# A minibinder against a plant phosphotransfer protein

An exposed histidine distinguished this site on the histidine-containing phosphotransfer protein of flowering plants. In this protein family, that residue accepts and passes on a phosphoryl group during signalling.

Target sequence: MEYSNLRRQAAYMKKSLFDQGYLDEQFYQLEELQDDVSPNFVEEVVTLFFRDSARLISNIEQALDKCPQEFSKLNAYVHQLKGSSSSIGASRVKNECTLFRQYCDEENLEGCLKSFQKMKREHAVLRQKLESYFQLLRQVGPAEKATRPSM

Starting minibinder, 92 residues: SELKGALLDLIDVVAEYMKESEGSDDPERAKAVVAQLRIMTHNAEKLIKEVEVGETDATRKKAREVAEDLAEFAVDNPSISEKAQALVDAAN

Computed backbone of the complex, before any changes:
């Protein structure tokens, strides 16, 4: 009965991530790639995403601090972050990357700075939520085999 | 169809790039690149199934997006750039 409750908690948490727009339908495509050969694919990809995105965010922050008018360099880092965010369905981060790139095209530094602060917040919130989600999933997985949820 | 054929050709050269990327000096980056390419390939395979049902303006737009995303991600791969352009041409 404990795994049944944990499974409901995990399902509710995932639903909340979609309802609040932290994830979009691309996340289901990741889940489709998870199988008996790659049993941890989704968590592995998300882990790689947060490692790589943390590096990209650090690079953007340093560039804004030291070379704020290098808009092509800023655009290149954010393009990479947008691509990886899109691939995991991180829609809030992706949308902020899109806005940042528009500000880069306009050479609007004030817009870039404002957008970057929101990008960092959305990224940090998503990281915390997905870490909690995968922590919960790990408790469900080792205890018992998954049963198909009725709802 | 010409659109389906262009998608399949692009998937083939992406598979070759994944093998090349596994030989990288930076194993963490190699894992990230391969994972990204697997996701993009899966999206392209899903699009092939949509194209098999029927070619529409929506499927042509998706095909152009697939081509552009892969060409930008794999900017250092001329085979991907070539097949991505062929896909754009087939989608127009």

All structures and binding effects described here, however plausible, were computed and not measured.

The histidine, target H79, initially met E72 on helix 3 of the binder, while helix 2 supplied the rest of the interface. Each variant was made from the running best, at first the starting design, and compared with it.

## Along binder helix 2

The N43H mutation replaced a binder asparagine that hydrogen-bonded to target Q26. Once it was made, the binder was predicted to grip the target more loosely than the running best did. The variant could not be placed reliably on the target, so no contacts explained the loss, although a ring may have been a poor substitute for the small amide.

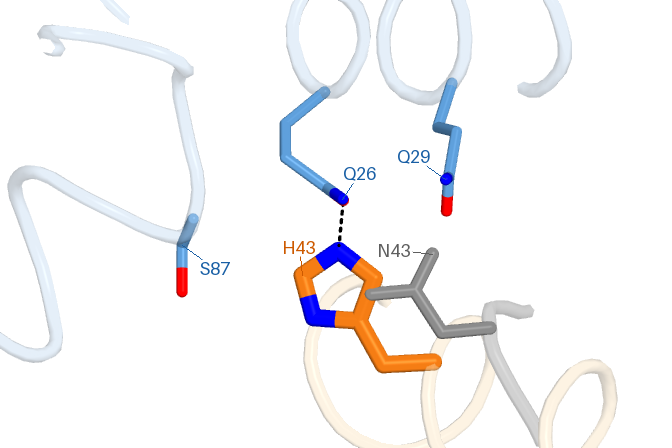
Binder mutation N43H, with the old side chain in gray, the new one in orange, and target Q26, Q29 and S87 in blue. Only one of the repeated predictions is pictured each time, with dashes for its possible hydrogen bonds; only those that persist from model to model count as bonds in the text.

K31L put leucine in place of a lysine that rested against target L48. The predicted outcome was a complex of about unchanged stability. Leucine only grazed L48, which suggested that a more hydrophobic side chain had little to gain here. The lysine stayed.

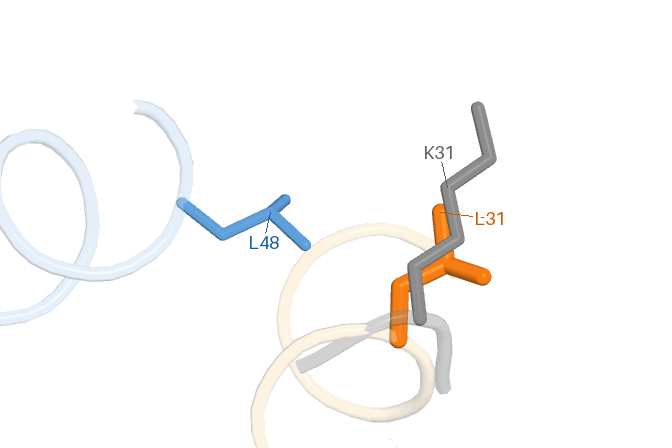
Binder mutation K31L beside target L48.

R38Q shortened and neutralized an arginine that lay against target F41. This variant was expected to show binding on par with the running best. Glutamine made only glancing contact with target L33 and F41, so the arginine's packing probably contributed little. The mutation was not kept.

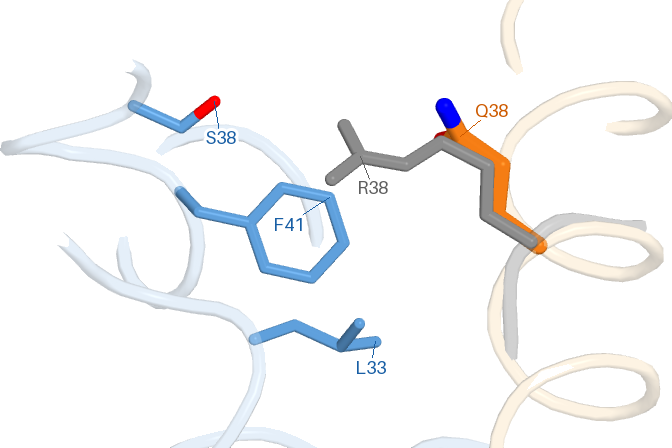
Binder mutation R38Q with target L33, S38 and F41.

## Facing the target's serines

D69T exchanged an aspartate on helix 3, which had no steady contact with the target, for threonine. Within the binder, this change increased predicted affinity, and the variant became the running best. Threonine lightly brushed target G83, S86 and S87. Packing also appeared elsewhere, with binder R29 against target R55, binder Q36 against target S84, and binder M40 against target S87. A carboxylate is costly to strip of water, so removing it may have let both helices settle against this uncharged patch.

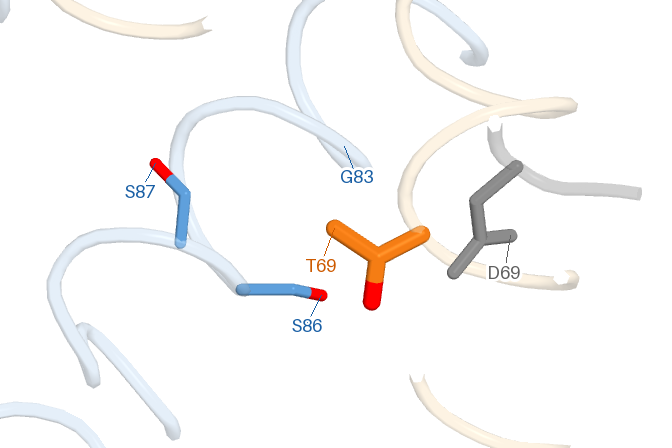
Binder mutation D69T facing target G83, S86 and S87.

## The target's leucine patch and its surroundings

With T69 carried forward, I39Q replaced an isoleucine nestled against target L30, L33 and S87. The variant's computed affinity was far lower than that of the running best. No trustworthy arrangement of the complex emerged, but a polar amide would plausibly have been ill suited to a surface of leucines.

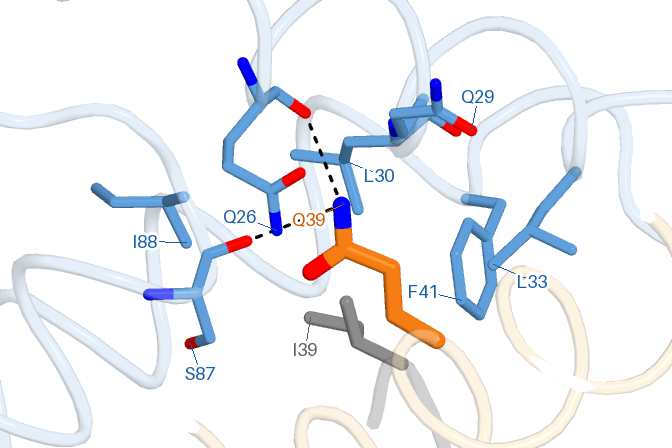
Binder mutation I39Q among target residues including L30, L33, F41 and S87.

H42E put glutamate in place of a histidine that hydrogen-bonded to target E32 and leaned on target L33. The prediction flagged a large loss of affinity. Glutamate still reached L33, but the bond to E32 disappeared. So did the hydrogen bonds from binder N43 and K46 to target Q26 and Q29, respectively, and the packing of binder I39 against target S87. Repulsion from E32 may have compounded the loss of the histidine's bond.

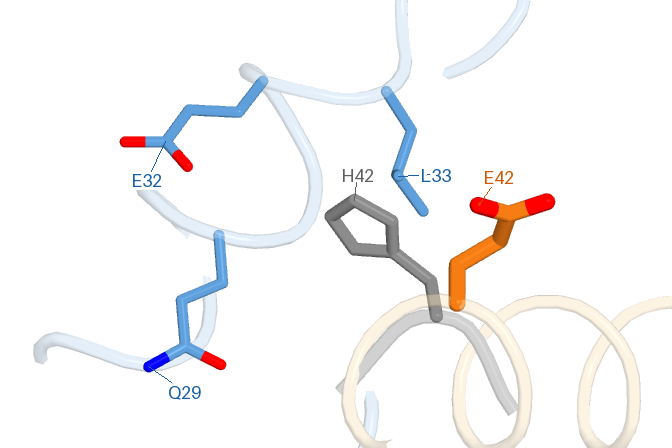
Binder mutation H42E with target Q29, E32 and L33.

H42I replaced the same histidine, the partner of target E32 and L33, with a branched hydrocarbon. Once this was done, the modelled grip was far looser than that of the running best. The binder's placement was too uncertain to read contacts from. Since both an acidic and a nonpolar replacement fared badly, histidine's ability to donate a hydrogen bond to E32 probably mattered.

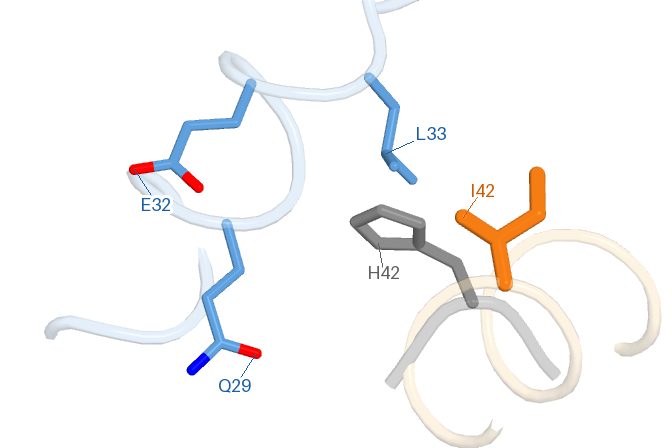
Binder mutation H42I with target Q29, E32 and L33.

A35G removed a methyl group that lay just within reach of target V45 and L48. The computed outcome left the complex about as stable as before, and alanine was retained. Glycine faintly touched target F41, and binder R38 gained packing against that ring, while binder A32 lost its contact with target D52. These small changes may have cancelled out.

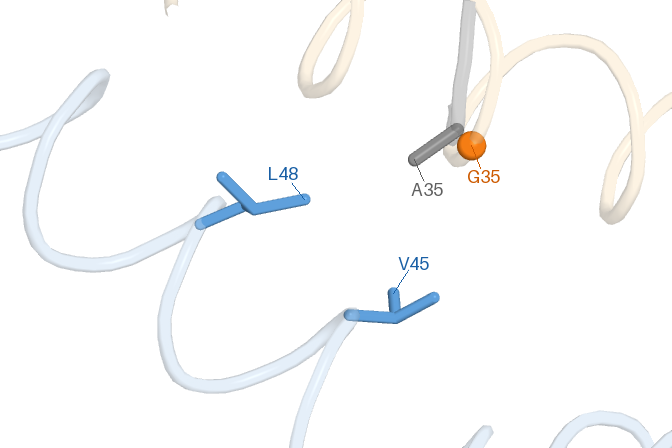
Binder mutation A35G near target V45 and L48.

## Around the target's histidine

E72K reversed the charge of a glutamate that, in the running best, lay along target K82 and formed salt bridges with target K82 and R101. The variant was expected to show far weaker binding. Lysine rested on target H79 without either bridge, and binder E68 also lost its bridge to K82. Binder M40 and F73 lost their packing against target S87 and G83, respectively, although binder R38 gained contact with target F41. The likely cause was a positive charge facing an already positive patch.

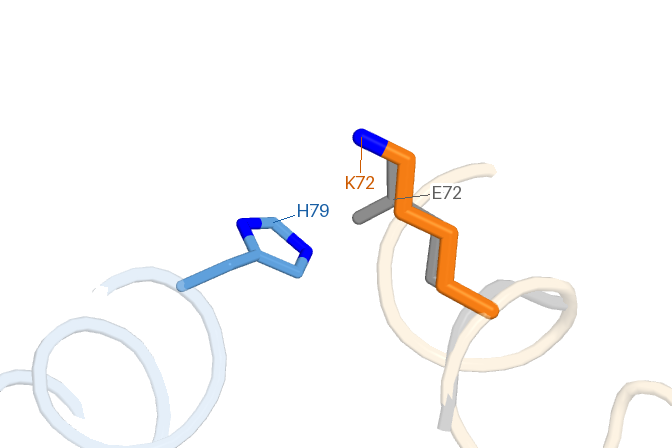
Binder mutation E72K near target H79, with the old binder superimposed on the new pose.

R29W substituted tryptophan for an arginine that formed a salt bridge with target D52, hydrogen-bonded to target Q80, and packed against both D52 and the like-charged target R55. This change decreased the binder's predicted affinity. Tryptophan found no lasting contact, suggesting that arginine's polar partnerships had outweighed any repulsion from R55.

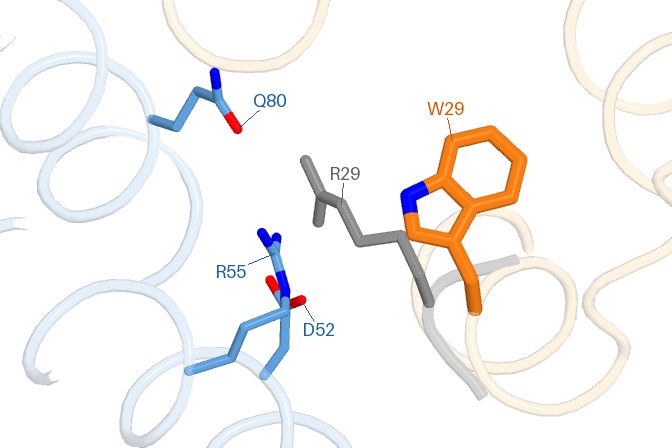
Binder mutation R29W with target D52, R55 and Q80.

F73V exchanged a phenylalanine lying on target G83 and S84 for the smaller valine. Predicted affinity was far higher, and this variant became the running best. Valine kept only the G83 contact, but binder A35, Q36 and R38 gained packing against target V45, S87 and F41, respectively. In exchange, binder R29 and I39 lost packing against target R55 and S87, and binder Q36 lost its hydrogen bond to S87. The bulky ring may have propped the binder away from a better overall fit.

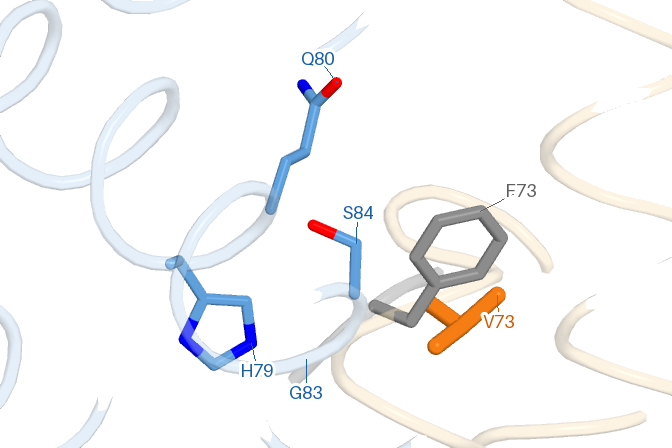
Binder mutation F73V opposite target H79, Q80, G83 and S84.

## From the target's glutamines to its glycine and serines

With T69 and V73 both in place, N43L replaced the asparagine that hydrogen-bonded to target Q26 and lay against target Q29. It was flagged for a large predicted drop in affinity. Leucine still touched Q29 but could not bond to Q26, and the binder shifted. Binder V13 met target G83, and binder Y17 and R38 bonded to target D52 and S38, respectively. Meanwhile, binder R29 and A32 lost packing against D52, and R29 lost its bond to target Q80. Taken with N43H, this suggested that the small amide helped hold the binder in register.

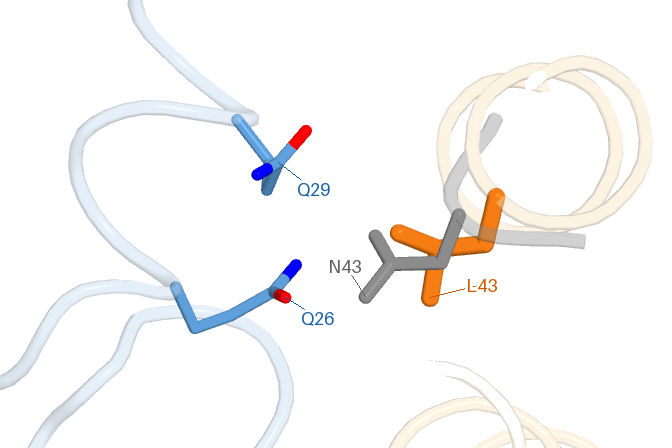
Binder mutation N43L beside target Q26 and Q29.

M40Y introduced tyrosine where a methionine rested on target S87. Once it was made, the binder was predicted to hold the target far more loosely. Yet tyrosine touched target Q26, S86 and S87 and bonded to the backbone of both serines, while binder R29 and I39 gained packing. The cost appeared to fall on helix 3, where E68 lost its salt bridge to target K82, E72 its packing against K82, and T69 its packing against target S87.

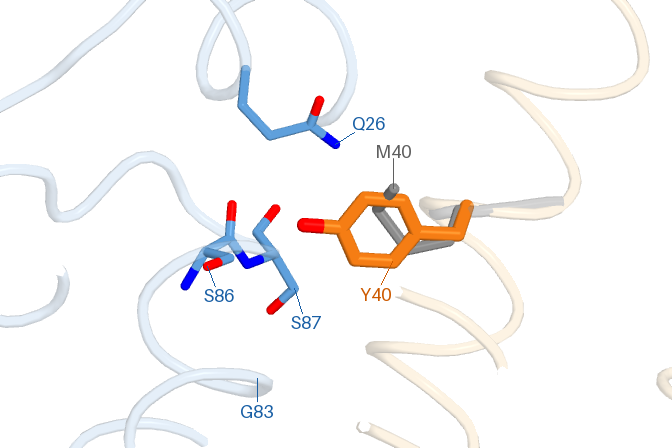
Binder mutation M40Y with target Q26, G83, S86 and S87.

I39Y placed tyrosine where isoleucine now lay against target L30 and L33. The modelled outcome was a greatly destabilized complex. Tyrosine kept both leucine contacts, reached target V45 and S87, and hydrogen-bonded to S87 and to the backbone of target S87 and I88. Binder R29 and Q36 also gained contacts, but binder A35 and R38 lost their packing against target V45 and F41. The contacts alone did not explain so large a loss. As with glutamine, a longer side chain with a polar tip may have fitted poorly.

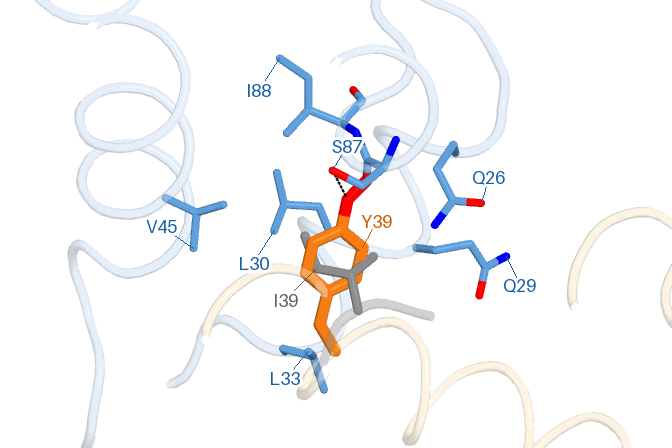
Binder mutation I39Y among target residues including L30, L33, V45, S87 and I88.

V73I added a carbon to the valine that sat against target G83. This variant was expected to bind about as well as the running best. Isoleucine made the same contact, so the position apparently tolerated either branched side chain. Valine was retained.

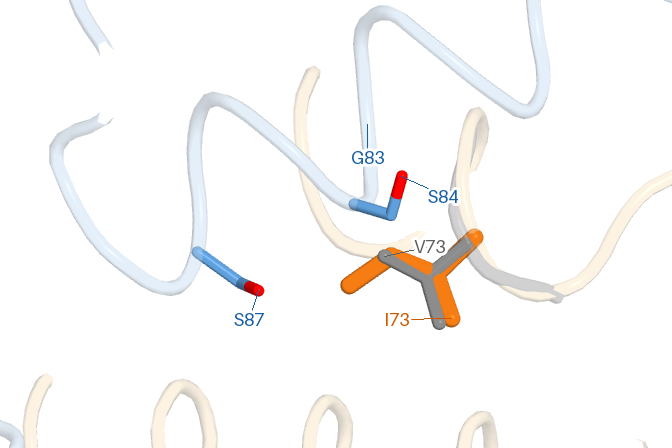
Binder mutation V73I facing target G83, S84 and S87.

## The interface as a whole

The best design overall carried D69T and F73V, and was predicted to bind far more strongly than the starting design.

Final sequence: SELKGALLDLIDVVAEYMKESEGSDDPERAKAVVAQLRIMTHNAEKLIKEVEVGETDATRKKAREVAETLAEVAVDNPSISEKAQALVDAAN

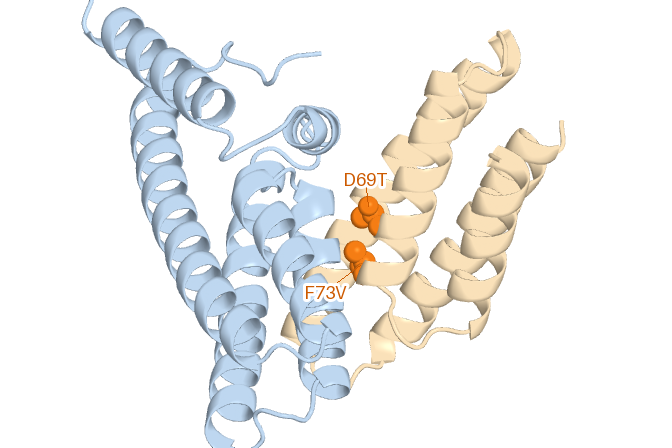
The final complex, with the target in pale blue, the binder in pale orange, and the side chains changed by D69T and F73V as orange spheres.

On binder helix 2, the predictions favored a compact hydrophobic residue, I39, against target L30 and L33, and the flexible M40 against target S87. Around these they favored specific polar partners: arginine at binder position 29 for target D52 and Q80, histidine at 42 for target E32, and asparagine at 43 for target Q26. Binder positions 31, 35 and 38 tolerated the mutations tried.

On helix 3, they favored a negative charge at position 72 for target K82 and R101, a small neutral residue at 69 by the target's serines, and valine or isoleucine at 73 over target G83. They disfavored charges that matched the neighboring target residues, polar groups against the leucine patch, and aromatic bulk at binder positions 29, 39, 40 and 73, even where the larger side chain made new contacts of its own.